# Fitting a minibinder to an HTH LysR-type domain-containing protein

How can a small protein grip a surface where nonpolar patches are interspersed with charges and exposed backbone? This site on an HTH LysR-type domain-containing protein posed that problem, with proline-rich loops beside a polar helix face. Burying the prolines sheds water, but any polar group buried with them needs a new partner. All structures and outcomes here were predicted by computer, and no binding was measured.

Target sequence: MTRIPDANVIHSRLRLRQLRLMLALQEFGSLRRAADHIGMTQPAATKMLHEAEDLLGVELFERLPRGMRPTPFGETVIYYARMVFAELSGMREELVALESGNLGRVTVGAIPALASGLLTRTIATLKKSHPRLSMSIQVDTSDVLVQALLQDQLDIVLGRIPAGARAEELLFDSLGEEALCVIAGAQNPLAQATQLSWGQLQDETWVLQQHPSPMRSIINQVFHDARVDIPSSIVETTSIMTLLSLVQQTDMIGVTPVSVVEDYPGRDLLAVLPIHFEARLPPFGLITRRHRIQSSAMQAFMNSVRSEQQLSQA

Starting binder, 69 residues: MSDWRRLRAKIYLDGRVYYRDVEYDADSPPWYRSFKIDGKWAWLYIDSDFRAYVYDAHGFLDIDVEFLD

In silico complex, binder last:
């Protein structure tokens, strides 16, 4: 027999201020600071926490020498409390959009390979048609961006779902696969070759991403399948700009998605090497939270991304 | 240092079954490999706990995996 009440009891008795207190207590680790943050006295906050624990029939926080920490039950309630406040914020944004006749605000995460091409074309188009649409952009790796999305710090991620991610909590709308290429500076002697093999490139200095990168795994697989030792001279970076600068200024060579080269204004300073590359990065696309109402701003952004991607593939 | 090992995947797609013996670098999990099924791209992923997943552009595929080494 559970001490946890039925959902209708929770609906009628659990208060938003109790959820706000729990979020503040997790953030600040003390009842005094949490109470100050939400504008109440410490005795009132203590009573409010105990009332929530009594209602739910579980302990939500445990005392430690240096403050308080959520229990596993507390962590669960806090997770759903964040979702509740994210939905209330979304409701406010939709109401503001209806009142003002504009689209409101959207927060977007994008992976670096897409940030200078597809993303910037999308933003340019949207600001022309909706000049008062507020947009915030974060550029990072897919795993960081997906965590921010799950914590309701981002509305949309333009990237790849990490394998093992909570697929039941995410929607993924694929925008395509990424072909890879080997690049060099246009002045590199290798740029004049008509055909190259992996063995011919083994002794070059390569600019590669660090482990655990899908691109690094795929290039290592390509060497292995060709029965060629992995190059011993490697510069490791995830920076697209560092990669492009190194291959332009030296005889180093690198691996990158074809789209990075196609979108690069200095592409005449690069050469795509004539080597067979039978590999693809996993698909990229639009990632959102499942079971969330998508705002008008989110829909406008996603539709514009889809349109821009279709135009670049035509 | 690389440690290439083998797995055997039985992949269920569109009512058909495909078999793939795949080499992976056990020193580098998580690890990715791309390959083709009926001319279309698919991906094998091995996570840090050595669980294997196969997926295509539409999502994860049902698989049975045997680690051979």

The binder met the site mainly through its strands. Its Trp4, Glu23, Trp31 and Arg33 faced the target helix running through Ser217, Gln221 and Asp225. Its Ser34, Trp41 and Trp43 engaged the target loop around Arg280, while its Tyr45 and Phe60 covered the target's Ala163. Each round edited the current lead, initially this design. Edited positions always belong to the binder.

## Round 1

Ser28→Tyr + Arg33→Tyr was predicted to be harmless, scoring level with the current lead. In a loop, Tyr28 rested on the target's His211, which serine had only grazed. On strand 3, Tyr33 kept arginine's contact with the target's Gln221 but gave up its salt bridge to Asp225. Gains and losses may have cancelled, and neither edit was kept.

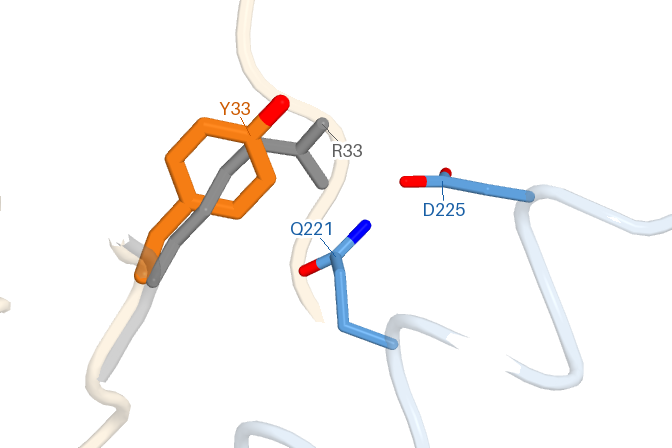
Arg33→Tyr beside the target's Gln221 and Asp225, with the old side chain gray, the new one orange and target residues blue. Dashes in these pictures mark polar contacts in a single prediction; the text counts only contacts that most of the models share.

## Round 2

Trp41→Phe + Ser48→Asp scored far below the current lead. Trp41, on strand 4, had lain against the target's Glu177, Ala279 and Arg280, whereas the loop residue Ser48 had no stable partner. The variant could not be placed reliably, so its contacts were unknown. Either the smaller ring or the new negative charge could have been responsible.

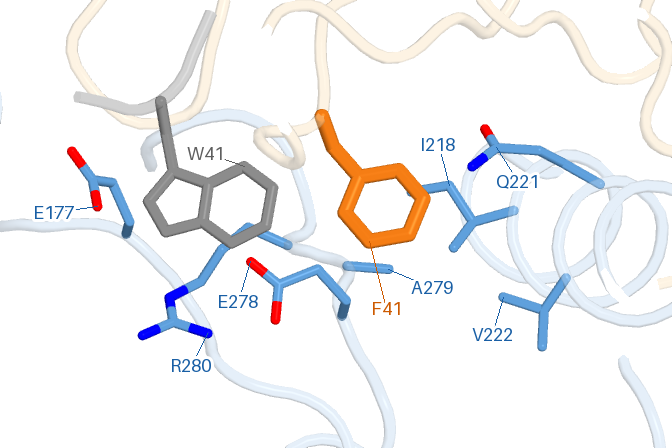
Trp41→Phe, laid onto the earlier design's pose, near the target's Glu177, Ala279 and Arg280.

## Round 3

Tyr32→Leu + Arg33→Tyr + Phe60→Tyr made no appreciable difference to the prediction and was not adopted. Leu32, on strand 3, preserved contact with the target's Pro214 and Pro282 but lost Ser217, and Tyr33 again gave up the salt bridge. Loop residue 60 left the target's Ala163 for Ala167 and hydrogen-bonded to the backbone of Pro162 and Gly164, perhaps offsetting those losses.

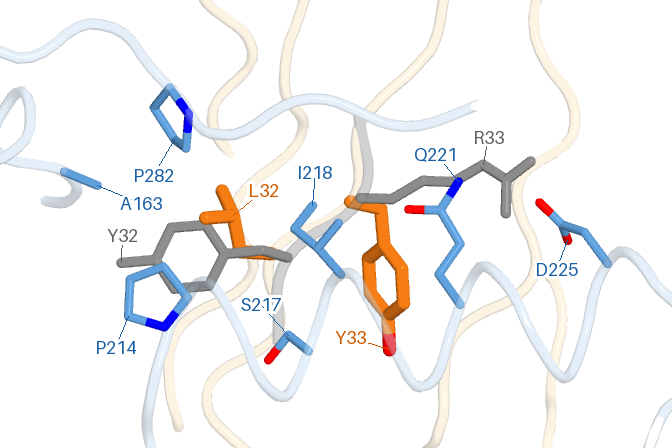
Tyr32→Leu and Arg33→Tyr with the target's Pro214, Ser217, Gln221, Asp225 and Pro282.

## Round 4

Pro30→Phe + Arg33→His was predicted to be harmful. Phe30 kept the target's Pro212 and also reached Ala163, while His33 hydrogen-bonded to the target's Gln221 but lost Asp225. Other variants had tolerated losing that salt bridge, so the contacts offered no clear explanation. Removing proline may have loosened the binder's loop.

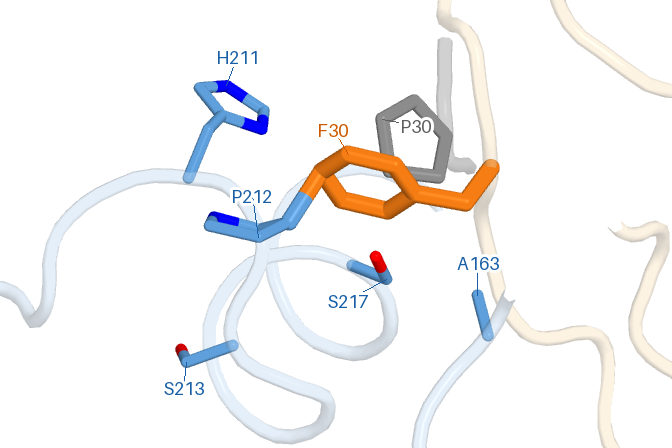
Pro30→Phe near the target's Ala163, His211 and Pro212.

## Round 5

Ser34→Asp + Tyr55→Ala scored below the current lead. Asp34, on strand 3, retained the hydrogen bond to the target's Arg280 backbone and shifted its packing to Ala279. Ala55, on strand 5, no longer reached the target's Pro282, and the binder's Trp43 lost a hydrogen bond to the Leu281 backbone. Partly burying a carboxylate and uncovering the proline were both plausible costs.

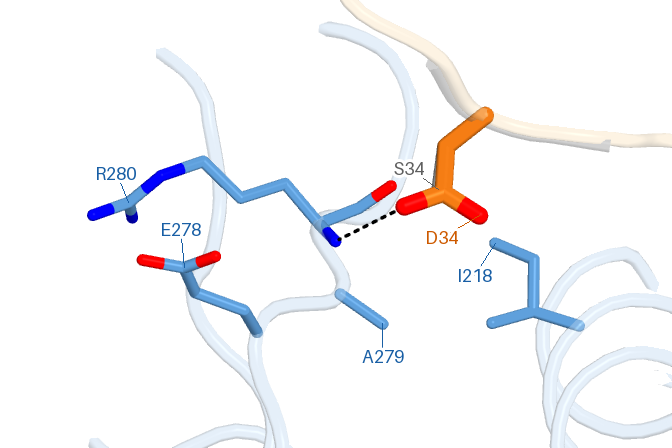
Ser34→Asp beside the target's Glu278, Ala279 and Arg280.

## Round 6

The prediction for Tyr32→Gln + Trp41→Met was that the pair would be harmful. Gln32 held the target's Pro214 but lost Ser217 and Pro282, and Met41 held Glu177 and Arg280 but lost Ala279. Flexible chains had replaced two broad rings, probably covering the site less well.

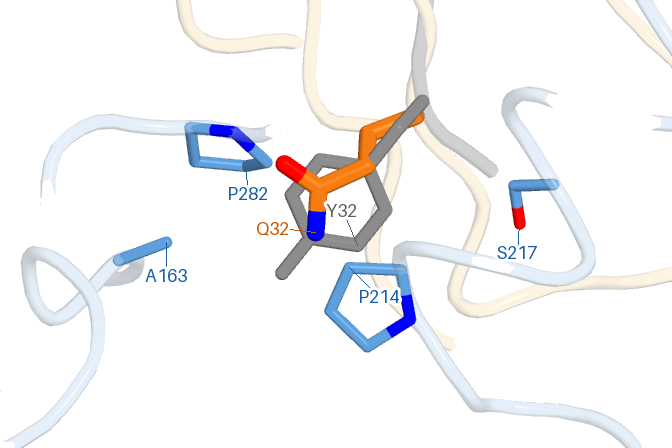
Tyr32→Gln near the target's Pro214, Ser217 and Pro282.

## Round 7

Ile46→Val + Ser48→Arg scored above the current lead and replaced it. Position 46, on strand 4, made no lasting target contact before or after, and Arg48 only brushed the target's Pro212. Elsewhere, the binder's Trp31 gained contact with the target's Asn220, and its Tyr55 with Ile161. The benefit may have been indirect, through a small change in how the binder sat.

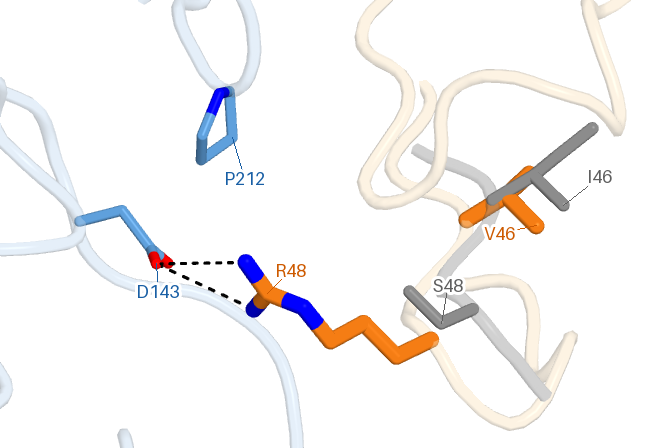
Ser48→Arg and Ile46→Val with the target's Asp143 and Pro212.

## Round 8

With Arg48→Lys + Tyr55→His, the design scored below the current lead. Lys48 lost even the faint contact with the target's Pro212. Tyrosine had spanned the target's Ile161 and Pro282, whereas the smaller, more polar His55 merely skimmed Pro282 and Pro283. Thinner nonpolar coverage may have contributed, but the edits were not tested separately.

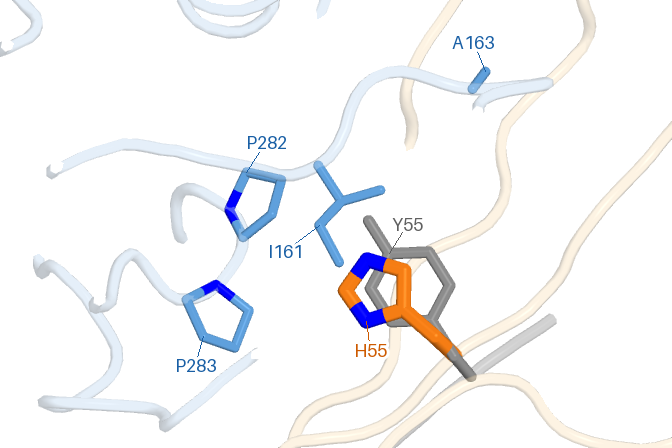
Tyr55→His among the target's Ile161, Ala163, Pro282 and Pro283.

## Round 9

Tyr45→Trp + Ala57→Tyr was predicted to be very harmful. Trp45, on strand 4, added the target's Pro162 to its Ala163 contact. Loop residue 57, which had scarcely reached the target's Glu177, now lay against it and Pro283. Meanwhile the binder's Trp31, Trp41 and Tyr53 each lost a contact, suggesting that the added bulk had displaced other parts of the interface.

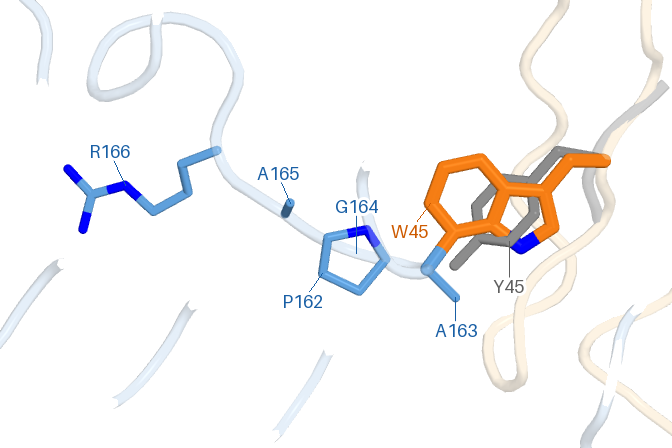
Tyr45→Trp beside the target loop from Pro162 to Arg166.

## Round 10

Ser34→Phe + Phe60→Val scored far below the current lead. Phe34 pressed against the target's Ile218, Gln221, Val222, Glu278 and Ala279 but forfeited the hydrogen bond to the Arg280 backbone. Val60 lost the target's Ala163, and the binder's Trp31 and Trp41 also lost contacts. A ring wedged between the target's helix and loop may have cost more than its packing repaid.

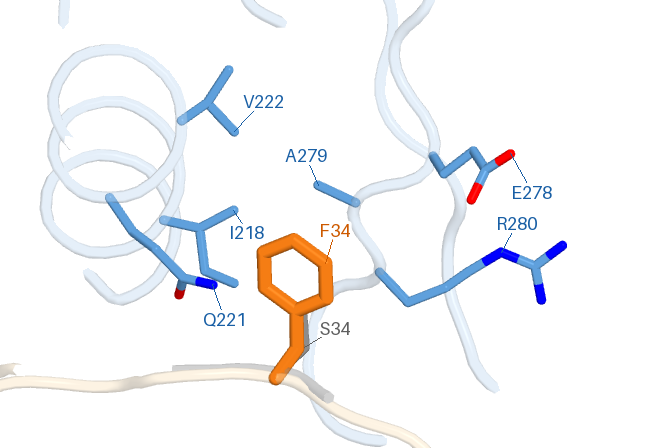
Ser34→Phe among the target's Ile218, Gln221, Val222, Glu278, Ala279 and Arg280.

## Round 11

Ser28→Tyr + Trp31→Ser was predicted to be helpful, and the variant became the current lead. Tyr28 lay on the target's His211, as serine had in the preceding lead. On strand 3, Trp31 had covered the target's Ser217, Asn220 and Gln221, while Ser31 only grazed Ser217. The binder's Trp4 and Ser34 gained contacts with Gln221, and its Tyr32 with Pro282. Removing the indole may have let these residues settle against the target, although Tyr28 could have contributed.

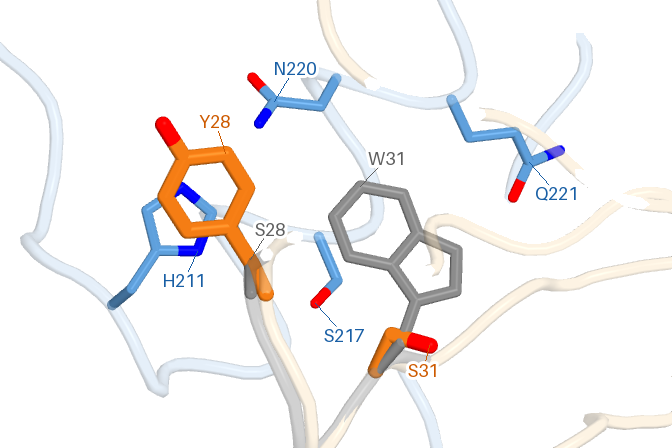
Trp31→Ser and Ser28→Tyr with the target's His211, Ser217, Asn220 and Gln221.

## Round 12

Arg33→Tyr + Tyr45→Val + Asp56→Asn scored on a par with the current lead, which stayed. Tyr33 lost the salt bridge to the target's Asp225, Val45 kept little contact with Ala163, and loop residue 56 lost its slight touch on Pro283. The binder's Ser34 lost hydrogen bonds to the target's Gln221, but its Glu23 gained one and formed a salt bridge with Arg227, possibly compensating.

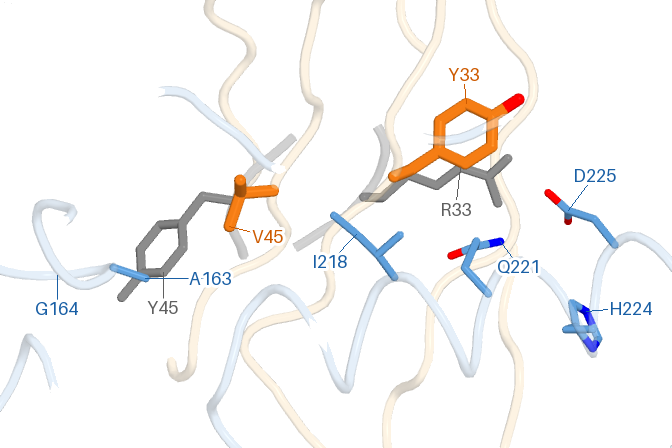
Arg33→Tyr and Tyr45→Val with the target's Ala163, Gly164, Gln221 and Asp225.

## Round 13

Asp25→Tyr + Arg33→Phe scored far below the current lead. On strand 2, position 25 exchanged a faint contact with the target's Asn220 for packing on His211 and Ile230. Phe33 stayed on the target's Gln221 without the salt bridge, and the binder's Ser34 lost its hydrogen bonds to Gln221. Similar losses had been tolerated in round 12, so suspicion fell on Tyr25's bulk or Phe33's lack of a hydroxyl.

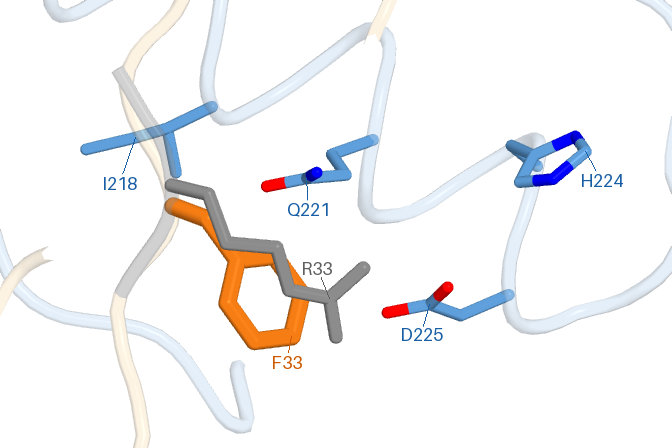
Arg33→Phe beside the target's Ile218, Gln221, His224 and Asp225.

## Round 14

Tyr45→Ala + Tyr55→Gln was predicted to be harmless but brought no gain and was set aside. Ala45 hardly reached the target's Ala163, and position 55 moved from Ile161 and Pro282 to Pro283. Neither ring was therefore indispensable here. Glutamine may have retained useful packing that alanine and histidine at position 55 had lacked.

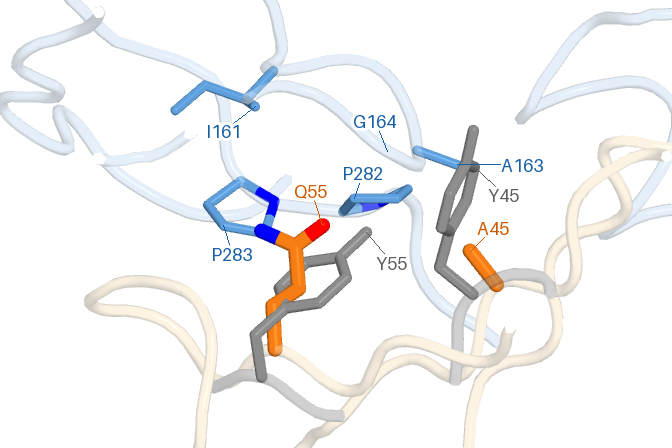
Tyr55→Gln and Tyr45→Ala with the target's Ile161, Ala163, Pro282 and Pro283.

## Round 15

Arg33→Tyr + Asp56→Asn + Phe60→Glu scored above the current lead and was kept. Tyr33 remained on the target's Gln221 without the Asp225 salt bridge, and position 56 traded a light touch on Pro283 for one on Ile161. Glu60 left the target's Ala163 and just brushed Gly164, while the binder's Tyr55 gained contact with Ala163. That rearrangement may have helped, but no edit was isolated and the contacts did not fully explain the gain.

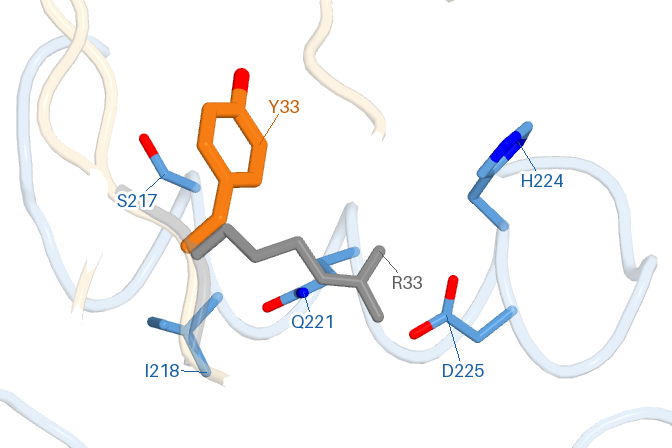
Arg33→Tyr beside the target's Ser217, Ile218, Gln221, His224 and Asp225.

## The best design

The round 15 design was best overall, scoring far above the start with a confidently predicted interface. It carried Ser28→Tyr + Trp31→Ser + Arg33→Tyr + Ile46→Val + Ser48→Arg + Asp56→Asn + Phe60→Glu.

Final sequence: MSDWRRLRAKIYLDGRVYYRDVEYDADYPPSYYSFKIDGKWAWLYVDRDFRAYVYNAHGELDIDVEFLD

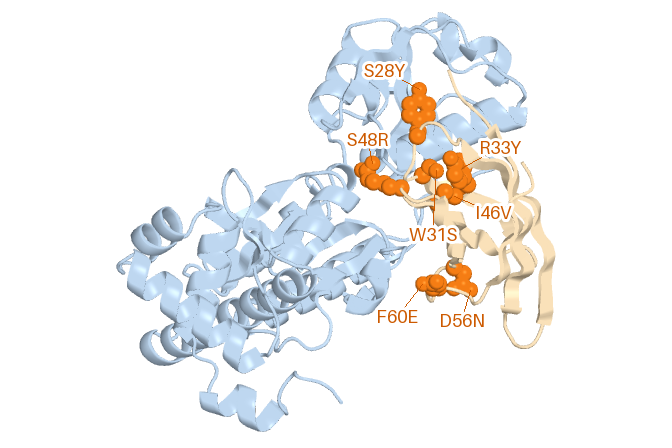
The final complex, with the target pale blue, the binder pale orange and side chains that differ from the start as orange spheres.

## What this target wants from a binder

The predictions favored broad rings against the target loop from Glu278 to Pro283, supplied by the binder's Trp41 and Trp43, and a small polar Ser34 bonded to the Arg280 backbone. Along the target helix, the binder's Trp4, Glu23 and Tyr33 engaged Asn220, Gln221 and His224, with no salt bridge to Asp225 required. Trp4, Glu23 and Trp43 were never edited, so their importance rested on contacts alone.

The binder's Tyr32 covered the target's Pro214 and hydrogen-bonded to Asp143; a leucine variant was tolerated, while a glutamine variant scored lower. Its Tyr28 and Pro30 met the target's His211 and Pro212. Its Tyr45, Tyr53 and Tyr55 covered the target loop from Ile161 to Gly164, although positions 45 and 55 could accept smaller side chains. The best design also had a small residue at 31, valine at 46, arginine at 48 and polar loop residues at 56 and 60.

The predictions disfavored variants that replaced Trp41 or Ser34, or added large rings at binder positions 25, 30, 45 or 57, though each such edit came with another. Extra contacts alone were a poor guide: the favored designs seemed to leave room for rings and hydrogen bonds to fit together.